Q: The target is male specific serum polypeptide beta 2 from Tephritidae, and the binder is an antibody Fv.

Target sequence: MKYFIVILAAVVLAQAADDDYKLKTPEEFNAMARECHREFPFSKELQNQEDNLDFSDDETVRKYEVCFYRKLGILDADNNFNGDRLVKQFEAVLDVEGIEQKVNNCVDKNEQGRPVDEYVSRIQRCIDKTDIAPNLLKVIGKL

Starting design: VH: QVQLVQSGAEVKKPGASVKVSCKAFGYTFTDYAIHWVRQAPGQGLEWVGWIDPDSGDTNYAQKFQGRVTMTRDTSISTAYMELSRLRSDDTAVYYCARPLNRRPRLRIWGQGTMVTVSS VL: DIQMTQSPSSVSASVGDRVTIACRASESIDFWVNWYQQRPGKAPQLLIYAASILASGVPSRFSGSGSGTDFTLTINSLQPEDFATYYCQQDYSERVTFGGGTKLEIK

Backbone model:
């Protein structure tokens, strides 16, 4: 792709994305999160950890995170995590400064070949250290 | 904190040019686009265009093509909008504004610069 | 370019009232509408984005809804500071456009 859409996306919105990724609406985004919580229910302890953004390593949380990112179309069938799609999706639904830098600092290519749930969890725990996470909880809860 | 501070009011004659400045504080100037929006007295908001301070790339509303030039000086964190061949209907407050990310959700606004074009 | 048409152009209301402001896009723009508040003599401030999401620090008495071409801003229980002009704006296309504005005046 010769387009600089990722670099200019916030500046030139009429540039079509150079991949086929369809941004999820705020309602769809929230609905997918609810679907994954129904599939992998959080205990009261895990709900409290989520509210405080202070997760211990937990299999149910990791399964939820894989479910969520697959439904969003960020994690593909080959277990590749698409950081560019995540940036675009978060920019669409969040009022947060510097989303591209914050996401790109957290996304890697799983060069050590870890299981997909550990790979996704590593990315999510990194994101949790930014202001993306509390703002994401607000959007999910309000939609 | 993060803010945009604009140059002072200007009075110009028809046919002249005006150059409005917008100095950025409290953030990395090259990380975010600067948008320009104007508002004629008693009228609504009108988007003029944007500049990417990192690359210098610009995008202008069709109405202003050929009359507006947006530039920046990264060494002093300042964006500029120059409007040429001024007409009386260019009389307006000119705002610079910045989004929080790439979408043009203009979260941070300058105080505005009144440009008066009198015949 | 996508035209954004606001109605009404002005409305008179009292503190405590509920006010609804409409915005119509000339073509479908999904939910890509932002709302701004502008108080007299001040720069505009972002109020709502993506049709329904409150910007940080915006009181819960503000709400937005709509998709496609028809969007609304609702203010529940008006406060004195809410008497201002309100603008919708689309960020669906590369060429940003604003609605004509709705002036909310004290009755």
């Amino acid at each position: 792709m010769k387009y600089f859409i990722v670099i200019l996306a916030a500046v030139v919105l009429a540039q079509a994305a150079d991949d086929d990724y369809k941004l999820k609406t705020p309602e769809e985004f929230n609905a997918m999160a609810r679907e994954c919580h129904r599939e992998f229910p959080f205990s009261k302890e895990l709900q409290n950890q989520e509210d405080n953004l202070d997760f211990s390593d937990d299999e149910t949380v990791r399964k939820y995170e894989v479910c969520f990112y697959r439904k969003l179309g960020i994690l593909d069938a080959d277990n590749n995590f698409n950081g560019d799609r995540l940036v675009k999706q978060f920019e669409a639904v969040l009022d947060v400064e510097g989303i591209e830098q914050k996401v790109n600092n957290c996304v890697d290519k799983n060069e050590q070949g870890r299981p997909v749930d550990e790979y996704v969890s590593r990315i999510q725990r990194c994101i949790d250290k930014t202001d993306i996470a509390p703002n994401l909880l607000k959007v999910i809860g309000k939609l | 904190q993060v803010q945009l501070v604009q140059s002072g009011a200007e009075v110009k004659k028809p046919g002249a040019s005006v150059k409005v400045s917008c100095k950025a504080f409290g953030y990395t100037f090259t990380d975010y686009a600067i948008h320009w929006v104007r508002q004629a007295p008693g009228q609504g908001l009108e988007w003029v265009g944007w500049i990417d301070p990192d690359s210098g790339d610009t995008n202008y509303a069709q109405k202003f093509q050929g009359r507006v030039t947006m530039t920046r000086d990264t060494s002093i964190s300042t964006a500029y909008m120059e409007l040429s061949r001024l007409r009386s209907d260019d009389t307006a407050v000119y705002y610079c504004a910045r989004p929080l990310n790439r979408r043009p959700r203009l979260r941070i606004w300058g105080q505005g610069t009144m440009v008066t074009v009198s015949s | 370019d996508i035209q954004m048409t606001q109605s009404p152009s002005s409305v008179s209301a009292s503190v405590g009232d509920r006010v609804t402001i409409a915005c119509r896009a000339s073509e479908s723009i999904d939910f890509w509408v932002n709302w701004y508040q502008q108080r007299p003599g001040k720069a505009p401030q972002l109020l709502i984005y993506a049709a329904s999401i409150l910007a940080s620090g915006v009181p819960s008495r503000f709400s937005g809804s709509g998709s496609g071409t028809d969007f609304t801003l609702t203010i529940n229980s008006l406060q004195p500071e809410d008497f201002a002009t309100y603008y919708c704006q689309q960020d669906y296309s590369e060429r940003v456009t604003f609605g004509g504005g709705t002036k909310l005046e004290i009755k």

How does the starting design sit on the target?

A: It centres on target E91 to E100, an acidic stretch of helix and loop. Numbering each chain sequentially, heavy-chain R98 forms a salt bridge with target E97, R102 with E91 and E100, and R107 with D95. Light-chain F31, W32, Y49 and I53 cover a patch including target L23, P26, A92, V93 and V139. All structures and effects described here come from computation, not from experiment. Each mutant is compared with the template, the best design so far.

Q: What does heavy-chain A33L do?

A: It is predicted to be tolerated, with no gain, so the template stays. Neither alanine nor the larger leucine makes a lasting target contact from this CDR-H1 position.

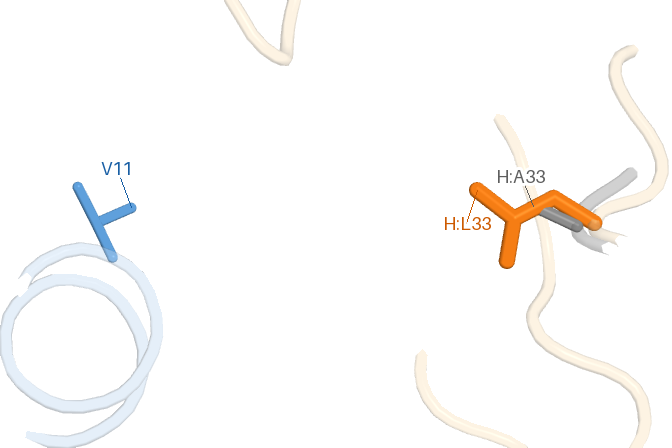
Heavy-chain A33L is shown with target V11, with the old side chain gray, the new one orange and the target blue. Throughout, dashed lines are the polar contacts of just the one model drawn; a bond that most other predictions lack is treated as absent in the text.

Q: And light-chain Y49K?

A: Predicted affinity decreases sharply. This framework tyrosine lies against target V93, L94 and D95 and hydrogen-bonds to the backbone of V93 and D95. The mutant cannot be placed reliably. Lysine might seem suited to an acidic target, but its charge probably cannot replace the ring's broad packing surface.

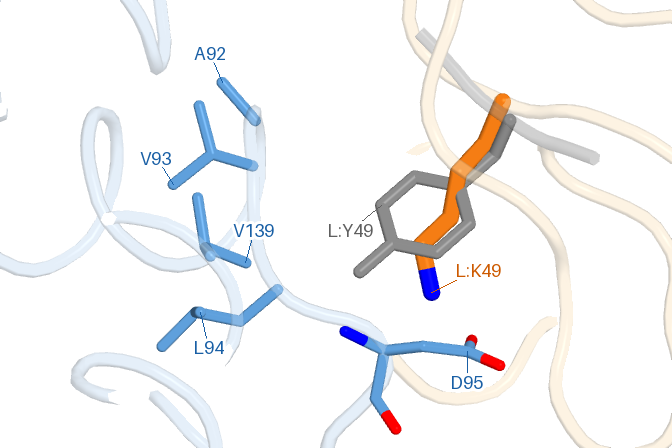
Light-chain Y49K is shown with target V93, L94 and D95.

Q: What about light-chain S93D+E94G?

A: Predicted affinity is essentially unchanged, and the pair is not kept. These CDR-L3 positions have no persistent target contact before or after, which may be why moving the negative charge matters little.

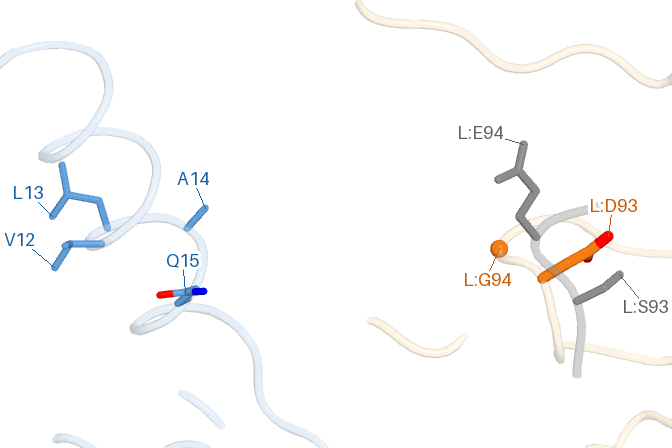
Light-chain S93D+E94G is shown with target V12 to Q15.

Q: How does light-chain S56G fare?

A: The modelled interface is about as good as before, and the template stands. In CDR-L2, the serine has a backbone hydrogen bond to target D95. With glycine the pose shifts and the residue only grazes target K138, so that bond appears dispensable.

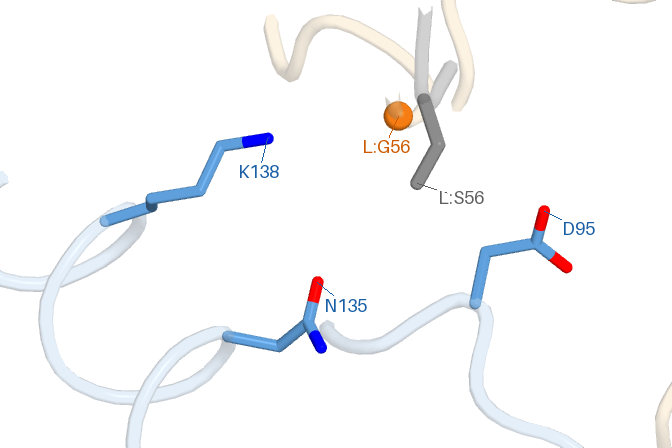
Light-chain S56G appears with target D95, N135 and K138.

Q: What happens with heavy-chain N101V+R103F?

A: The pair is predicted to destabilize the complex greatly. In CDR-H3, N101 rests on target E91 and hydrogen-bonds to the L94 backbone, while R103 skims target L23, E91 and A92. Both substitutions put hydrophobic groups near an acidic residue, but with no dependable mutant structure, neither can be singled out.

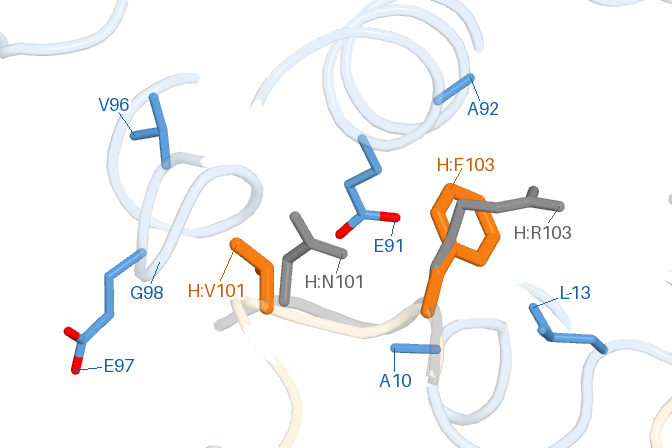
Heavy-chain N101V+R103F is overlaid on the earlier pose, with target E91, A92 and V96.

Q: And heavy-chain L100P?

A: It brings a predicted loss. This CDR-H3 leucine lies along target D95, V96 and E97, and its backbone hydrogen-bonds to that of G98. The mutant's placement is uncertain, but proline lacks an amide hydrogen and restricts the backbone, either of which could disturb this fit.

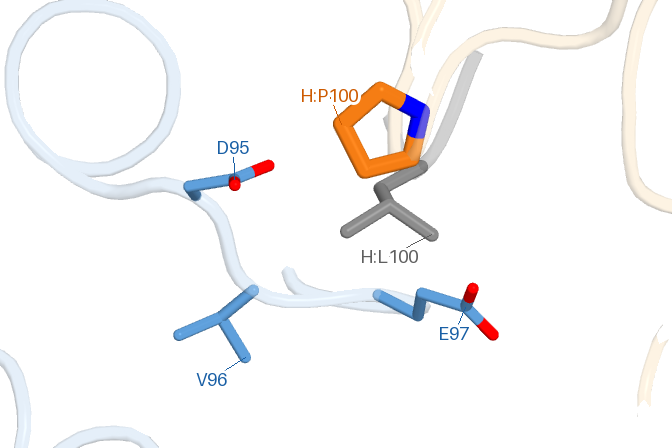
Heavy-chain L100P is shown with target D95, V96 and E97.

Q: What about heavy-chain N101T + light-chain E94T?

A: Predicted affinity increases, and this mutant becomes the template. Heavy-chain T101 still touches target E91 but gives up the hydrogen bond to the L94 backbone, which heavy-chain R105 now makes. Heavy-chain L100 loses its backbone bond to target G98. Light-chain position 94 has no lasting contact either way. Threonine may shape CDR-H3 better, or dropping a glutamate may ease repulsion from the acidic target; the two effects are not separated.

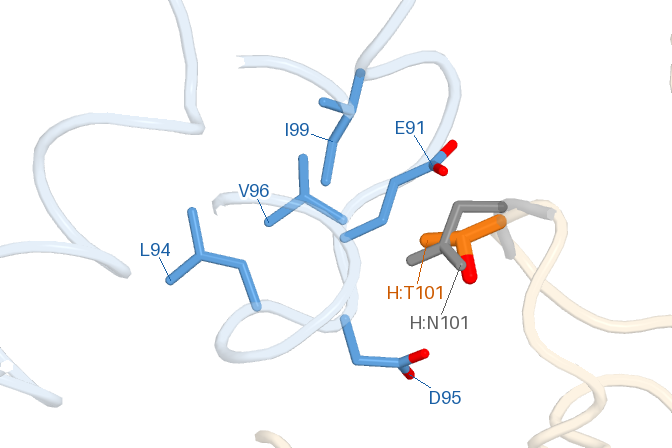
Heavy-chain N101T is shown with target E91, L94 and I99.

Q: What does light-chain V33L do?

A: The modelled interface improves, so the substitution joins the template. Neither side chain steadily contacts the target from this CDR-L1 position, although heavy-chain R103 now settles against target E91. An indirect effect through the antibody's own packing is plausible, but the contacts do not establish it.

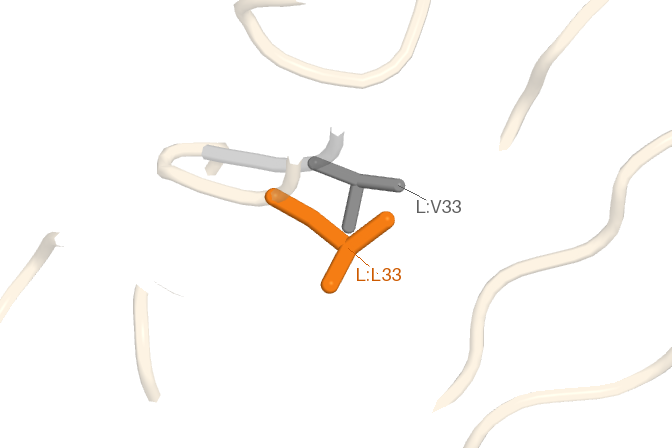
Light-chain V33L is shown with no target residue near enough to draw.

Q: And heavy-chain L100Y + light-chain I53G?

A: This is predicted to be severely damaging. In the current template, heavy-chain L100 touches target E97 and again bonds to the G98 backbone, while light-chain I53 in CDR-L2 covers target P26 and V93. No reliable arrangement emerges for the mutant. Tyrosine may crowd one site, and glycine strips a hydrophobic side chain from the other.

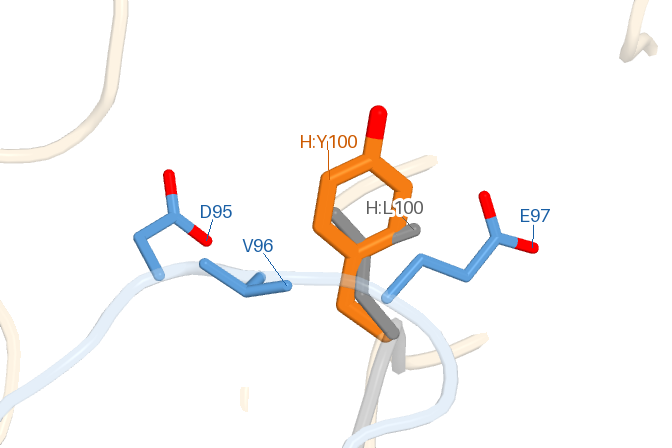
Heavy-chain L100Y appears with target D95, V96 and E97.

Q: How about heavy-chain R107K + light-chain S52G?

A: There is a large predicted loss. Heavy-chain R107 in CDR-H3 forms a salt bridge with target D95, whereas light-chain S52 in CDR-L2 only brushes target P26. The mutant's contacts are unresolved. Lysine keeps the charge but may miss arginine's reach and geometry, and glycine could loosen its loop.

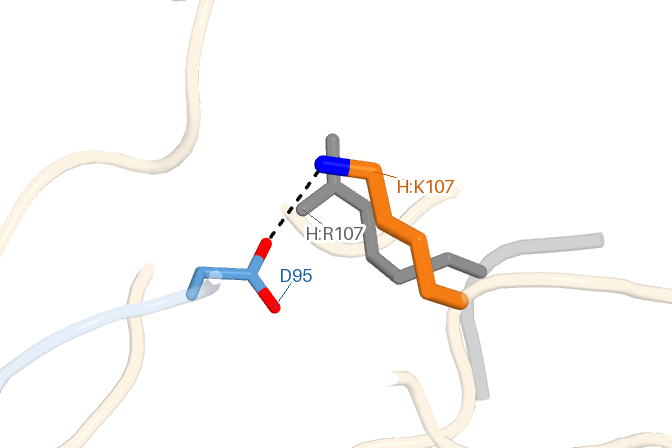
Heavy-chain R107K is shown with target D95.

Q: What follows from heavy-chain R105G + light-chain F31V?

A: The modelled interface deteriorates drastically. Heavy-chain R105 in CDR-H3 hydrogen-bonds to the backbone of target E91, A92 and L94 and pairs with D95. Light-chain F31 in CDR-L1 sits on target T25 and P26. The mutant has no trustworthy pose, and losing either the polar network or the ring could account for the result.

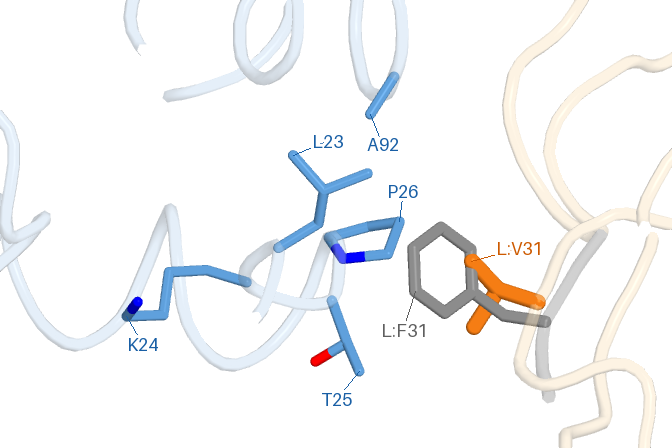
Light-chain F31V is overlaid on the earlier pose, with target K24, T25 and P26.

Q: And light-chain Y49R?

A: Predicted affinity decreases steeply. Arginine keeps the hydrogen bond to the target V93 backbone and still lies against L94 and D95, but loses tyrosine's packing on V93 and its bond to the D95 backbone. Together with Y49K, this suggests that tyrosine's shape and hydroxyl matter more here than positive charge.

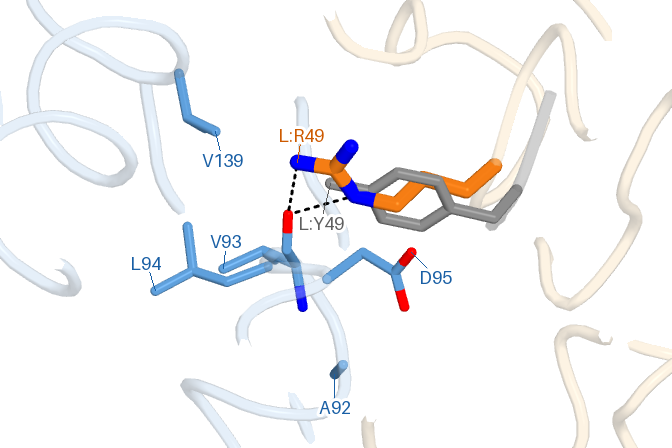
Light-chain Y49R is shown with target V93, L94 and D95.

Q: What about heavy-chain Y32R+T101M?

A: The pair is predicted to destabilize the complex strongly. Y32 in CDR-H1 leans on target E97 and hydrogen-bonds to the G98 backbone, and T101 touches target E91. How the mutant would sit is unclear. The missing ring, the longer methionine or both may be responsible.

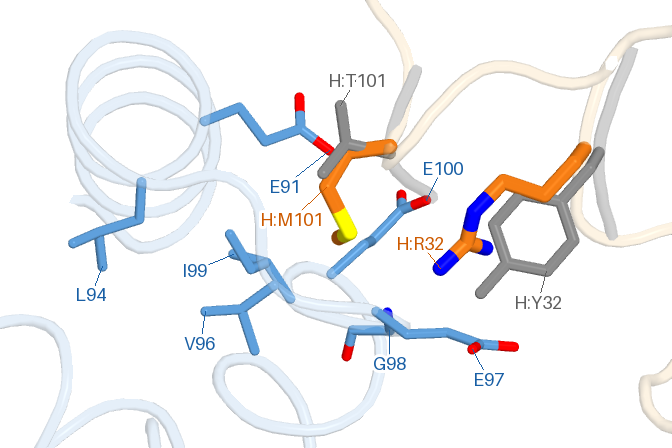
Heavy-chain Y32R+T101M is overlaid on the earlier pose, with target E91, E97 and G98.

Q: And heavy-chain T101A by itself?

A: It is predicted to be highly damaging. Alanine lacks the hydroxyl and methyl groups of the threonine that meets target E91, and the mutant cannot be positioned with confidence. Since asparagine also supports an interface, the position may suit a compact polar side chain, perhaps partly to shape the loop.

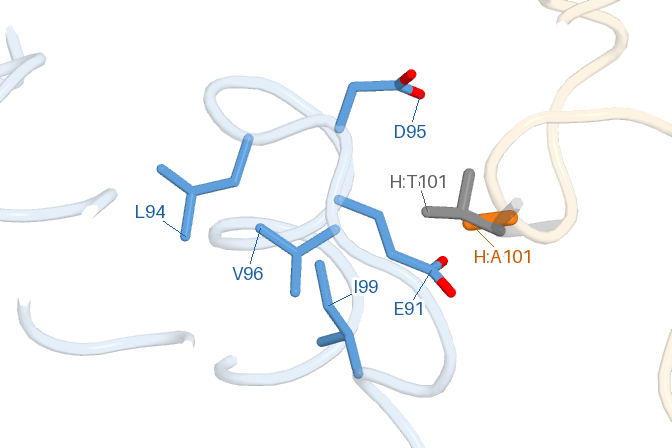
Heavy-chain T101A is overlaid on the earlier pose, with target E91, L94 and I99.

Q: What does heavy-chain Y32F do?

A: It is predicted to be tolerated, without advantage, so the template keeps tyrosine. Phenylalanine still rests on target E97 but loses the bond to G98, while heavy-chain T101 gains contact with target I99. The hydroxyl seems dispensable, or its loss is offset.

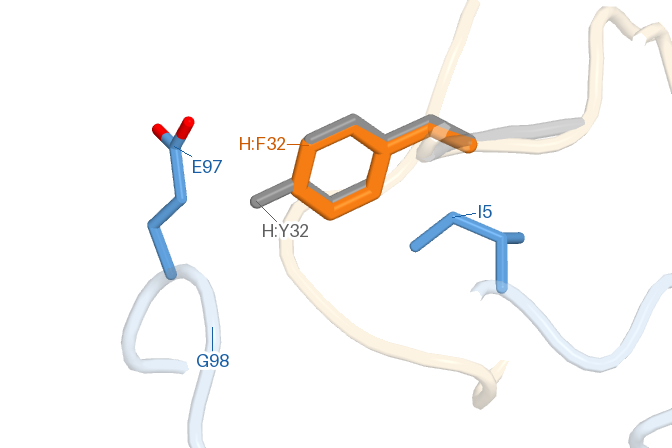
Heavy-chain Y32F is shown with target E97 and G98, with the old binder overlaid on the new pose.

Q: How does light-chain F31H fare?

A: The predicted loss is large. Phenylalanine covers target T25 and P26, and the histidine mutant yields no dependable pose. Histidine is also aromatic, but smaller and more polar, so this patch probably favors a hydrophobic ring against its proline.

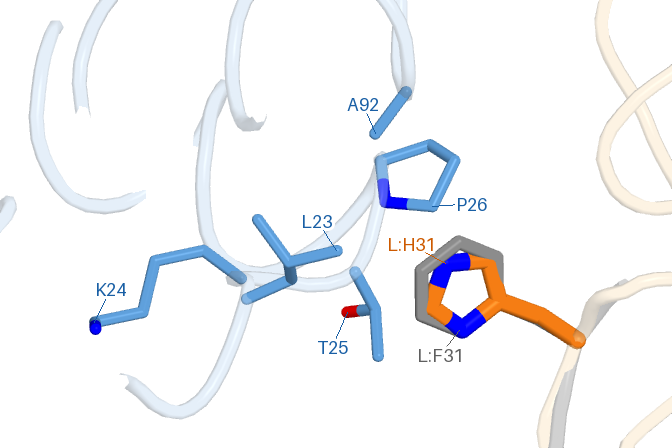
Light-chain F31H is overlaid on the earlier pose, with target T25 and P26.

Q: And heavy-chain D31S?

A: It is predicted to be advantageous and enters the template. The CDR-H1 aspartate hydrogen-bonds to target Q101, whereas serine has no lasting contact, so the contacts do not explain the gain. Removing a negative charge near an acidic surface may outweigh the lost bond.

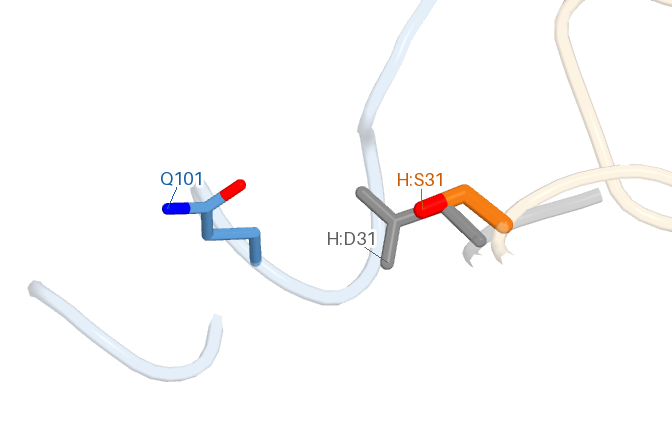
Heavy-chain D31S is shown with target Q101.

Q: Which design is best overall?

A: The one carrying heavy-chain D31S+N101T and light-chain V33L+E94T. Its interface is modelled with confidence, and its predicted affinity is far above that of the starting design.

Its sequence: VH: QVQLVQSGAEVKKPGASVKVSCKAFGYTFTSYAIHWVRQAPGQGLEWVGWIDPDSGDTNYAQKFQGRVTMTRDTSISTAYMELSRLRSDDTAVYYCARPLTRRPRLRIWGQGTMVTVSS VL: DIQMTQSPSSVSASVGDRVTIACRASESIDFWLNWYQQRPGKAPQLLIYAASILASGVPSRFSGSGSGTDFTLTINSLQPEDFATYYCQQDYSTRVTFGGGTKLEIK

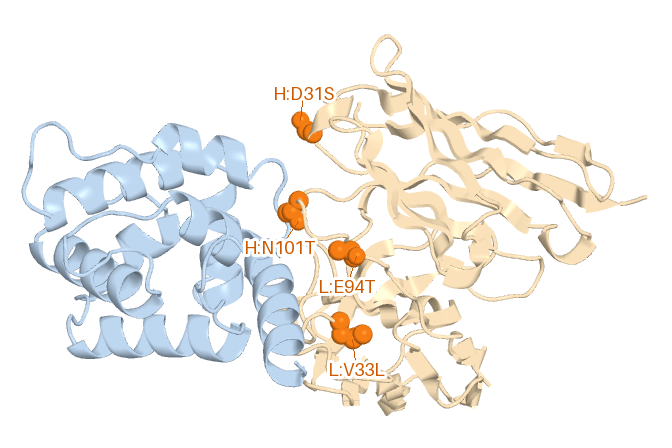
The whole final complex is shown with the target pale blue, the binder pale orange and side chains that differ from the start as orange spheres.

Q: What does this target want from a binder?

A: The predictions favor an arginine-rich CDR-H3 against the acidic stretch. Heavy-chain R98, R102 and R107 pair with target E97, E100 and D95 respectively, R103 rests on E91, and R105 bonds to the backbone of E91, A92 and L94. Among these arginines, the favored residues are leucine at heavy-chain 100 and a compact polar one such as threonine at 101. At heavy-chain 32, either tyrosine or phenylalanine serves against target E97.

On the light chain, the predictions favor aromatic and hydrophobic packing: F31 on target T25 and P26, W32 on L23 and A92, Y49 along V93 to D95, and I53 on P26, V93 and V139. Away from direct contact, they prefer leucine to valine at light-chain 33 and serine to aspartate at heavy-chain 31.

The clearest things to avoid are lysine or arginine at light-chain 49, histidine at light-chain 31, proline at heavy-chain 100 and alanine at heavy-chain 101. Replacing heavy-chain R103, R105 or R107, or light-chain I53, also looks risky, though that evidence comes only from paired substitutions. In these predictions, positive charge suits the target's acidic side chains but does not stand in for a well-packed ring.